# Fitting an antibody to a helix of an Acinetobacter head decoration protein

The antibody in this study covers a compact patch on a head decoration protein from Acinetobacter: an alanine-rich helix and the loop leading into it. All structures and binding outcomes described here come from computer prediction, with none measured experimentally.

Target: MVKSYVKKQVTSDWLAEELDGNHRPSRENVIIAVDQSLVDGQVVSYNSNKEIQAYSGAVSEVAAGIYTGKSVTTDSSNTANGVIVARIAKVVAENLVFKDGLTAGQEAAALDDLAKINITLVRLAYLA

Starting antibody: VH: EVQLVESGGGLVQPGGSLRLSCAASEFDISSAIMSWVRQAPGKGLEWVSVIFPYILTLYADSVKGRFTISRDSSKNTLYLQMNSLRAEDTAVYYCARTNYDFDSDYWGQGTLVTVSS VL: DIQMTQPPSPLFASVGDRVTITCRASQSITKYVAWYQQKPGKAPKLLIYKNDEPQSGVPSRFSGSGSETEFTLTISSLQPDDFATYYCQQSWDVPTTFGQGTKVEIK

The two are predicted to dock like this:
Amino acid sequence: MVKSYVKKQVTSDWLAEELDGNHRPSRENVIIAVDQSLVDGQVVSYNSNKEIQAYSGAVSEVAAGIYTGKSVTTDSSNTANGVIVARIAKVVAENLVFKDGLTAGQEAAALDDLAKINITLVRLAYLA
Amino acid sequence: EVQLVESGGGLVQPGGSLRLSCAASEFDISSAIMSWVRQAPGKGLEWVSVIFPYILTLYADSVKGRFTISRDSSKNTLYLQMNSLRAEDTAVYYCARTNYDFDSDYWGQGTLVTVSS
Amino acid sequence: DIQMTQPPSPLFASVGDRVTITCRASQSITKYVAWYQQKPGKAPKLLIYKNDEPQSGVPSRFSGSGSETEFTLTISSLQPDDFATYYCQQSWDVPTTFGQGTKVEIK
Repeated sequence: MVKSYVKKQVTSDWLAEELDGNHRPSRENVIIAVDQSLVDGQVVSYNSNKEIQAYSGAVSEVAAGIYTGKSVTTDSSNTANGVIVARIAKVVAENLVFKDGLTAGQEAAALDDLAKINITLVRLAYLA
Repeated sequence: EVQLVESGGGLVQPGGSLRLSCAASEFDISSAIMSWVRQAPGKGLEWVSVIFPYILTLYADSVKGRFTISRDSSKNTLYLQMNSLRAEDTAVYYCARTNYDFDSDYWGQGTLVTVSS
Repeated sequence: DIQMTQPPSPLFASVGDRVTITCRASQSITKYVAWYQQKPGKAPKLLIYKNDEPQSGVPSRFSGSGSETEFTLTISSLQPDDFATYYCQQSWDVPTTFGQGTKVEIK
């Protein structure tokens, strides 16, 4: 199931920790495919052209990262530049955004994919 | 064809523990989503737990904290460790291969767990 | 949790009848319903997934339809092998949940 969630578009709502300092960054510059509408925190995958698309839950589709930055929309003719968190990060799963129409099982499968590339889940700190 | 064979059921007193096994053949359990679903005698089906190919596991609220789903890839076997068993856990337990949209296309024959004092 | 409601059991029918079994969800589940057949002492068998997609090997007399909150499994011409209990399952949200079952019995 797609959970309808209205949230502020800030990366700190979902990105709890990432690699910093002089080490390789957790972030990667990417090309966003045509016909996409992505918001901060959107779970994404690569298409066959190695361009970023919203994770759609298709058979054999592997979640590759999480889009960070201002909302972006691409038309049927033009790609766009973007940034994703693609490795070695801790994220608040409840604040990630999924394409409409995904079942809870498809969302969970994406989270399992992200864990495999060391994007691990943390719970929000609950101080009562 | 795909086969799933459960074992490890039996009679146990409340508060006791059991470990269920589900041996899989004709597919690699480590690349599949696997579920446990139970059916109390004369009742309907109730989802219990699911494990994803890498690490993610999910549990029904009624068993969370008491049951642990796991697998051993070298034995191609799914497990359900059941602790702190209660009378309401009495059921036939099925293992199933589960698709990403959470329907399950292959089921084992089931193993009966009876929890009674 | 999403509740799935099936009609009272049993449903009596004769060989050759067109049988319809309904299932209602307590909230929209779009098209993510699955249907299972279960015979006494046996595990459930998946018949239909995603509302209207037949599982491999399922006879063409079984079909599914519906959307959002109301779904139907249809058996176009009941065969002797079809007397069984049928469960719907919503696969939209966690926990995935099943209807109570509808038993199809000989009239």

HC and LC mark heavy- and light-chain residues, numbered sequentially along each chain. Each mutant is built on, and compared with, the working design, meaning the best so far.

## The heavy chain along the helix

Changing HC Phe52 to Gly together with HC Leu56 to Phe is predicted to diminish binding sharply. In the starting design, both CDR-H2 residues rest against target Ala108 and Asp112, and HC Phe52 also covers target Ala109. The mutant cannot be placed reliably on the target. Glycine may leave a cavity, or the new ring may crowd the helix, but the pairing hides which matters.

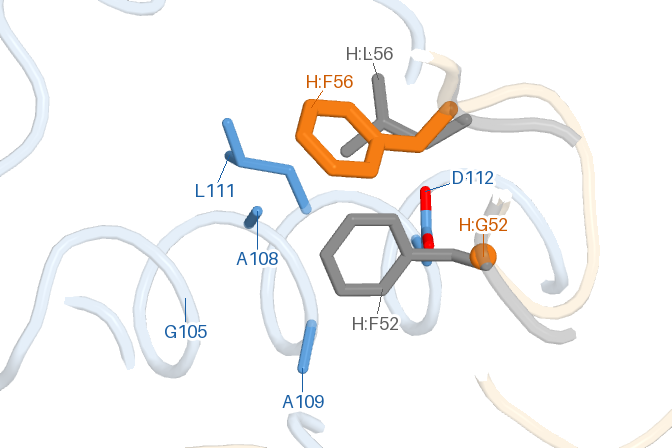
HC Phe52 to Gly and HC Leu56 to Phe near target Ala108, Ala109 and Asp112, with old side chains gray, new ones orange and target residues blue. Dashes in these pictures mark polar contacts in a single prediction; the description keeps to bonds found in a majority of the models.

HC Pro53 to Gly, combined with HC Phe102 to Val, makes a much poorer predicted binder. The proline only grazes target Asp112, while the phenylalanine, in CDR-H3, lies over target Gly105. Again no dependable pose emerges. Glycine could loosen CDR-H2, and valine may be too short to reach a target residue that has no side chain.

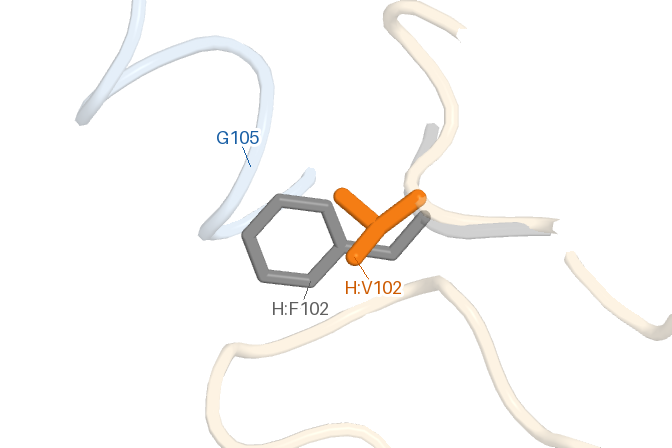
HC Phe102 to Val beside target Gly105, overlaid on the earlier design's pose.

## CDR-L3 at the start of the helix

LC Ser91 to Gly with LC Val94 to Ile is predicted to boost binding greatly. Their own contacts hardly explain this: LC 91 still brushes target Thr103, and LC 94 still sits against target Ala104. Nearby, HC Tyr100 gains a backbone hydrogen bond to target Thr103 and packs against target Gln106, suggesting that the loops settle slightly differently. Both changes enter the working design.

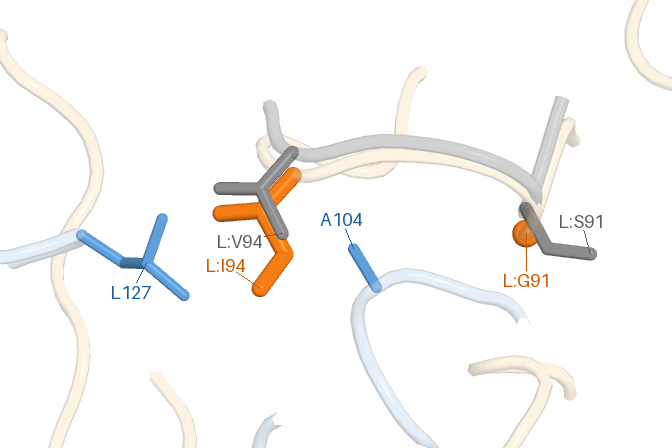
LC Ser91 to Gly and LC Val94 to Ile, with target Ala104 and Leu127.

Changing LC Trp92 to Lys leaves predicted binding about level. Tryptophan spreads across target Gly101, Leu102 and Thr103. Lysine keeps the contact with the threonine and hydrogen bonds to the backbone of the other two, apparently trading packing for polar contacts at little cost. Both residues make a backbone-to-backbone hydrogen bond with target Ala104. The working design keeps tryptophan.

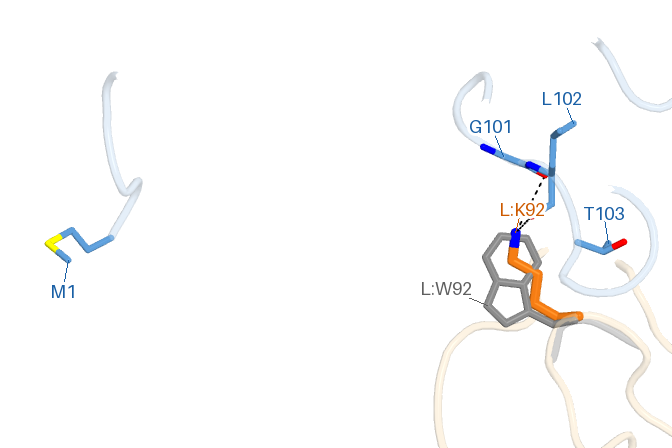
LC Trp92 to Lys beside target Gly101, Leu102 and Thr103.

With LC Trp92 changed to Ser, the antibody is a far poorer predicted binder. No trustworthy pose replaces the one in which tryptophan covers the target loop. Serine can form hydrogen bonds, but probably lacks the reach that lets lysine make up for the missing ring.

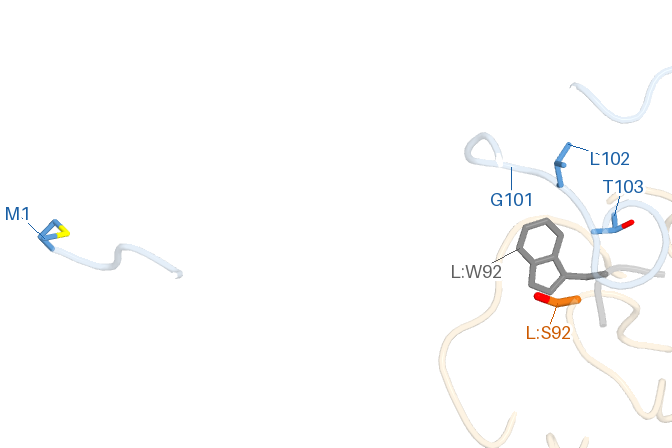
LC Trp92 to Ser near target Gly101, Leu102 and Thr103.

## Both ends of the helix

Changing HC Tyr54 to Gly and HC Ile55 to Gly is predicted to diminish binding substantially. Both positions keep their backbone hydrogen bonds to target Asp112, but the tyrosine's packing against target Ala115 and Lys116 disappears, as does the bond from HC Tyr100 to target Thr103. Those retained bonds seem insufficient once the loop loses side-chain cover and, presumably, stiffness.

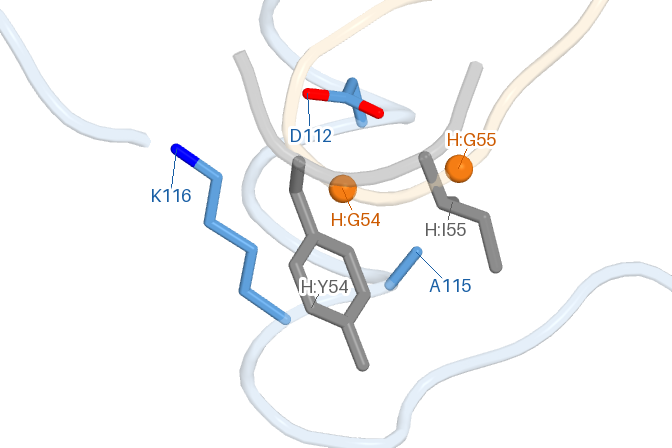
HC Tyr54 to Gly and HC Ile55 to Gly near target Asp112, Ala115 and Lys116.

A mutant pairing HC Tyr54 to Trp with HC Phe102 to Ile is a much poorer predicted binder. The original rings cover opposite ends of the helix, at target Ala115 and Lys116 and at target Gly105, and the mutant's pose is too uncertain to read. Tryptophan may be too bulky. Alternatively, isoleucine, like valine earlier, may be a poor substitute for a flat ring over glycine.

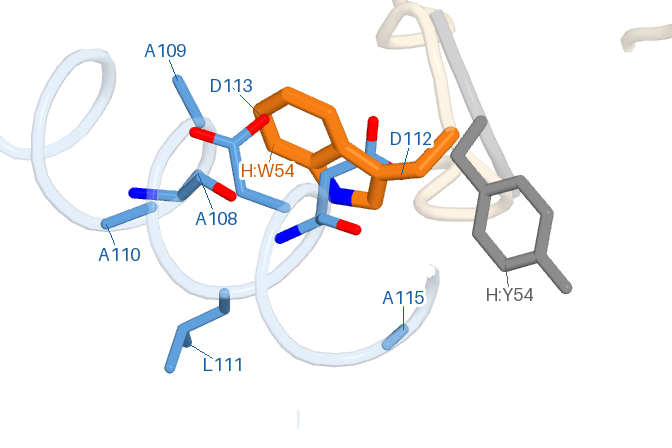
HC Tyr54 to Trp near target Asp112 and Ala115, overlaid on the earlier design's pose.

LC Trp92 to Thr is predicted to diminish binding steeply. As with serine, the fit against target Gly101 to Thr103 gives way to an unreliable pose. An extra methyl group adds little length, supporting the inference that this position needs a long or large side chain.

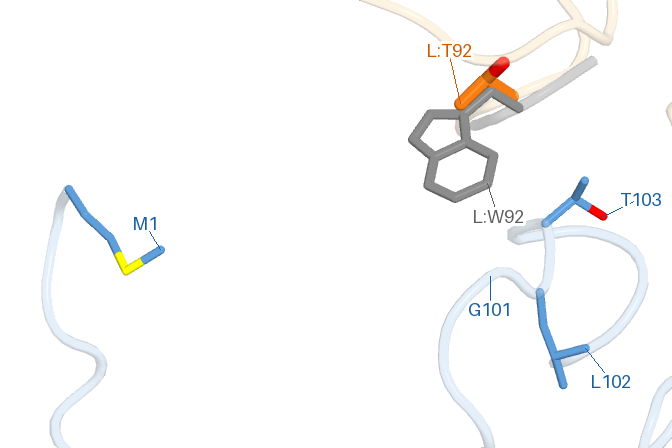
LC Trp92 to Thr near target Gly101, Leu102 and Thr103.

Combining HC Leu58 to Phe with LC Trp92 to Lys gives a better predicted binder. Leucine scarcely reaches target Ala108, whereas phenylalanine packs against it, and HC Leu56 gains contact with target Leu111. The lysine again replaces ring packing with a hydrogen bond to the backbone of target Leu102. Since lysine alone is neutral, fuller hydrophobic cover from phenylalanine is the likelier cause, though the two may cooperate. Both changes are carried forward.

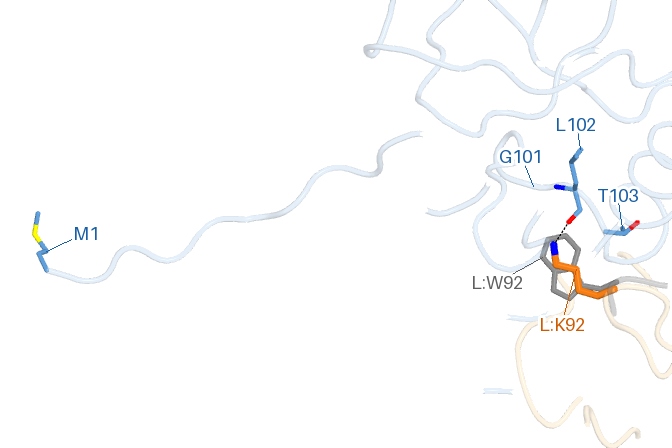
LC Trp92 to Lys, one of this mutant's two changes, beside target Gly101, Leu102 and Thr103.

## CDR-H3 and the loop beside the helix

Changing HC Tyr100 to Lys is predicted to boost binding. Lysine preserves the packing against target Gln106 and Ala109, and reaches another loop to hydrogen bond with target Tyr55 and the backbone of target Ala58 and Glu61. Its positively charged tip likely suits this cluster of oxygens.

The backbone bond to target Thr103 is lost, but HC Asp101 now hydrogen bonds to target Thr103 and Gln106, and LC Lys92 to the backbone of target Gly101. HC Lys100 joins the working design.

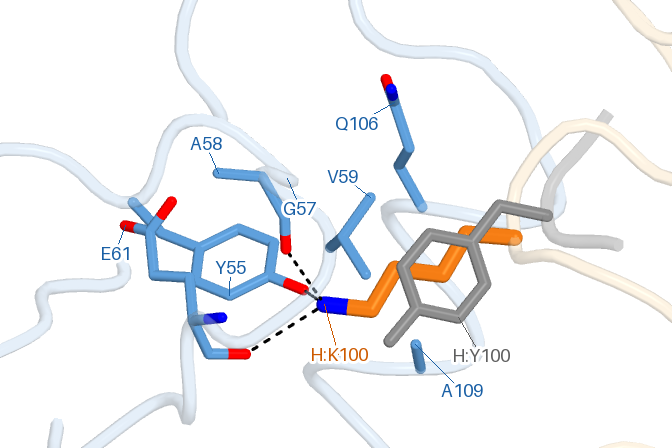
HC Tyr100 to Lys among target Tyr55, Ala58, Glu61, Gln106 and Ala109.

## CDR-H2 and the edges of the interface

HC Tyr54 to Val makes little difference to predicted binding. Valine keeps the backbone bond to target Asp112 and the packing against target Ala115 and Lys116, and also leans on the aspartate. A modest hydrophobic side chain appears sufficient here, but with no gain, tyrosine stays.

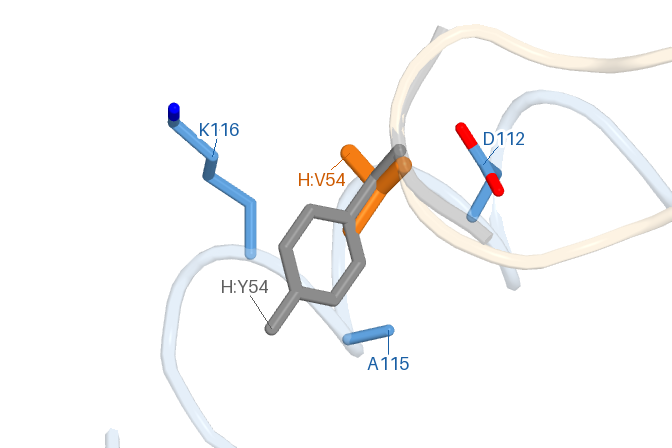
HC Tyr54 to Val beside target Asp112, Ala115 and Lys116.

Changing HC Thr57 to Ala and HC Phe58 to Tyr yields a comparable predicted binder. HC 57 has no lasting target contact in either form. In the working design, HC Phe58 touches target Ala108 and Tyr126; tyrosine retains only the alanine contact, which may be the more important one. Neither change is kept.

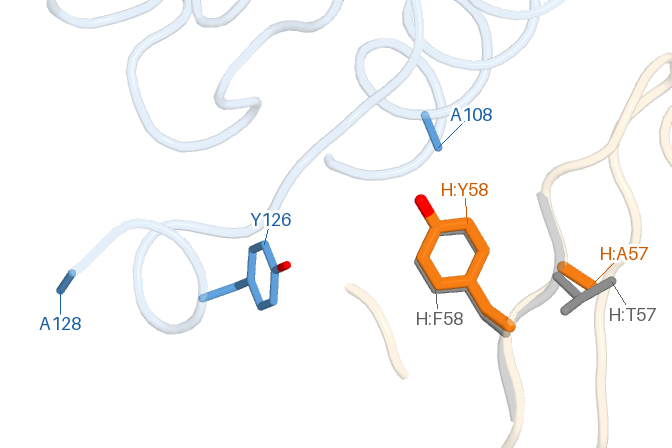
HC Thr57 to Ala and HC Phe58 to Tyr, with target Ala108 and Tyr126.

Predicted binding holds steady when HC Tyr59 is changed to Pro. Neither residue makes a consistent contact with the target, which probably explains the tolerance. The working design retains tyrosine.

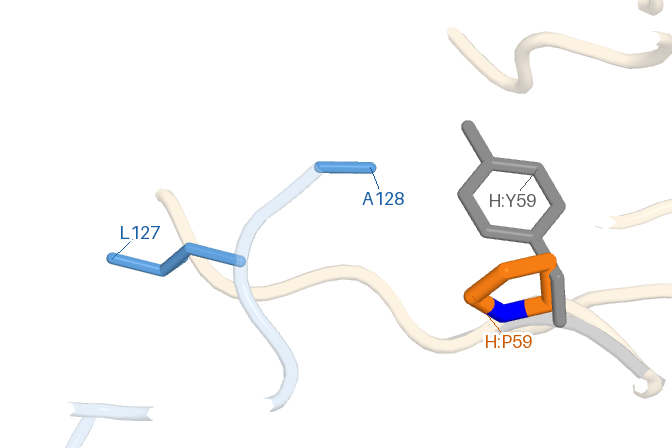
HC Tyr59 to Pro, with target Leu127 and Ala128.

HC Tyr54 to Lys together with HC Lys100 to Arg is predicted to diminish binding. The new lysine forms a salt bridge with target Asp113 but leaves target Ala115, which HC Ile55 now touches. Arginine adds hydrogen bonds to the backbone of target Gly57 and Val59 but stops packing against target Gln106.

HC Asp101 also loses its bond to target Gln106, and HC Leu56 shifts from target Ala108 toward Leu121. The added polar contacts may come at the expense of the fit along the helix, though neither change can be blamed alone. Both are discarded.

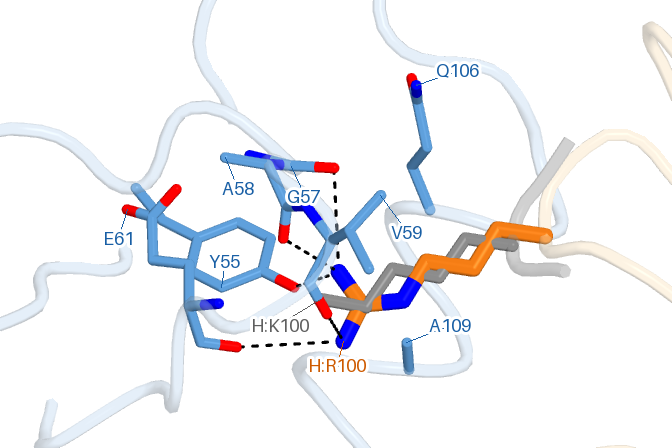
HC Lys100 to Arg among target Tyr55, Gly57, Ala58, Val59 and Glu61.

## What this surface asks of a binder

The best design carries HC Phe58 and Lys100 with LC Gly91, Lys92 and Ile94. It is a far better predicted binder than the starting antibody, and its interface is modelled with confidence.

Its sequence: VH: EVQLVESGGGLVQPGGSLRLSCAASEFDISSAIMSWVRQAPGKGLEWVSVIFPYILTFYADSVKGRFTISRDSSKNTLYLQMNSLRAEDTAVYYCARTNKDFDSDYWGQGTLVTVSS VL: DIQMTQPPSPLFASVGDRVTITCRASQSITKYVAWYQQKPGKAPKLLIYKNDEPQSGVPSRFSGSGSETEFTLTISSLQPDDFATYYCQQGKDIPTTFGQGTKVEIK

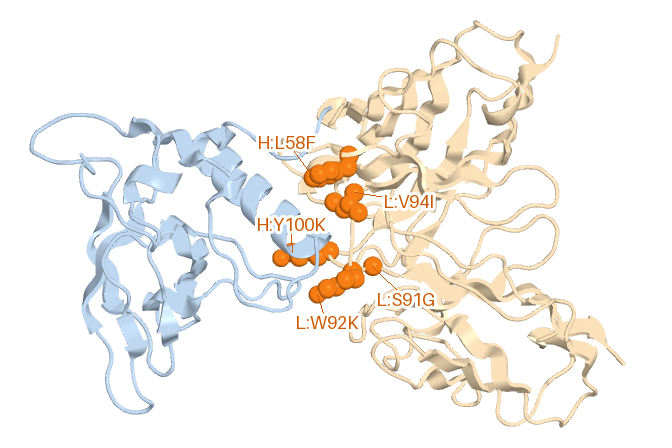
The final complex, with the target pale blue, the antibody pale orange and side chains that differ from the start as orange spheres.

The predictions favor hydrophobic cover for the helix's small residues: HC Phe52, Leu56 and an aromatic ring at HC 58 around target Ala108, HC Phe102 over target Gly105, and LC Ile94, accompanied by LC Gly91, at target Ala104. The backbone of HC 54 to 56 holds target Asp112, with tyrosine or valine serving at HC 54.

At the target's loops, they favor reach: lysine at HC 100 for target Tyr55 and the nearby backbone, with HC Asp101 bonding alongside, and lysine or tryptophan at LC 92. HC 57 and 59 appear to contribute little.

They disfavor serine or threonine at LC 92. Paired changes also argue, less directly, against glycines at HC 52 to 55, branched replacements for HC Phe102, and adding charged contacts that disturb the packing on the helix.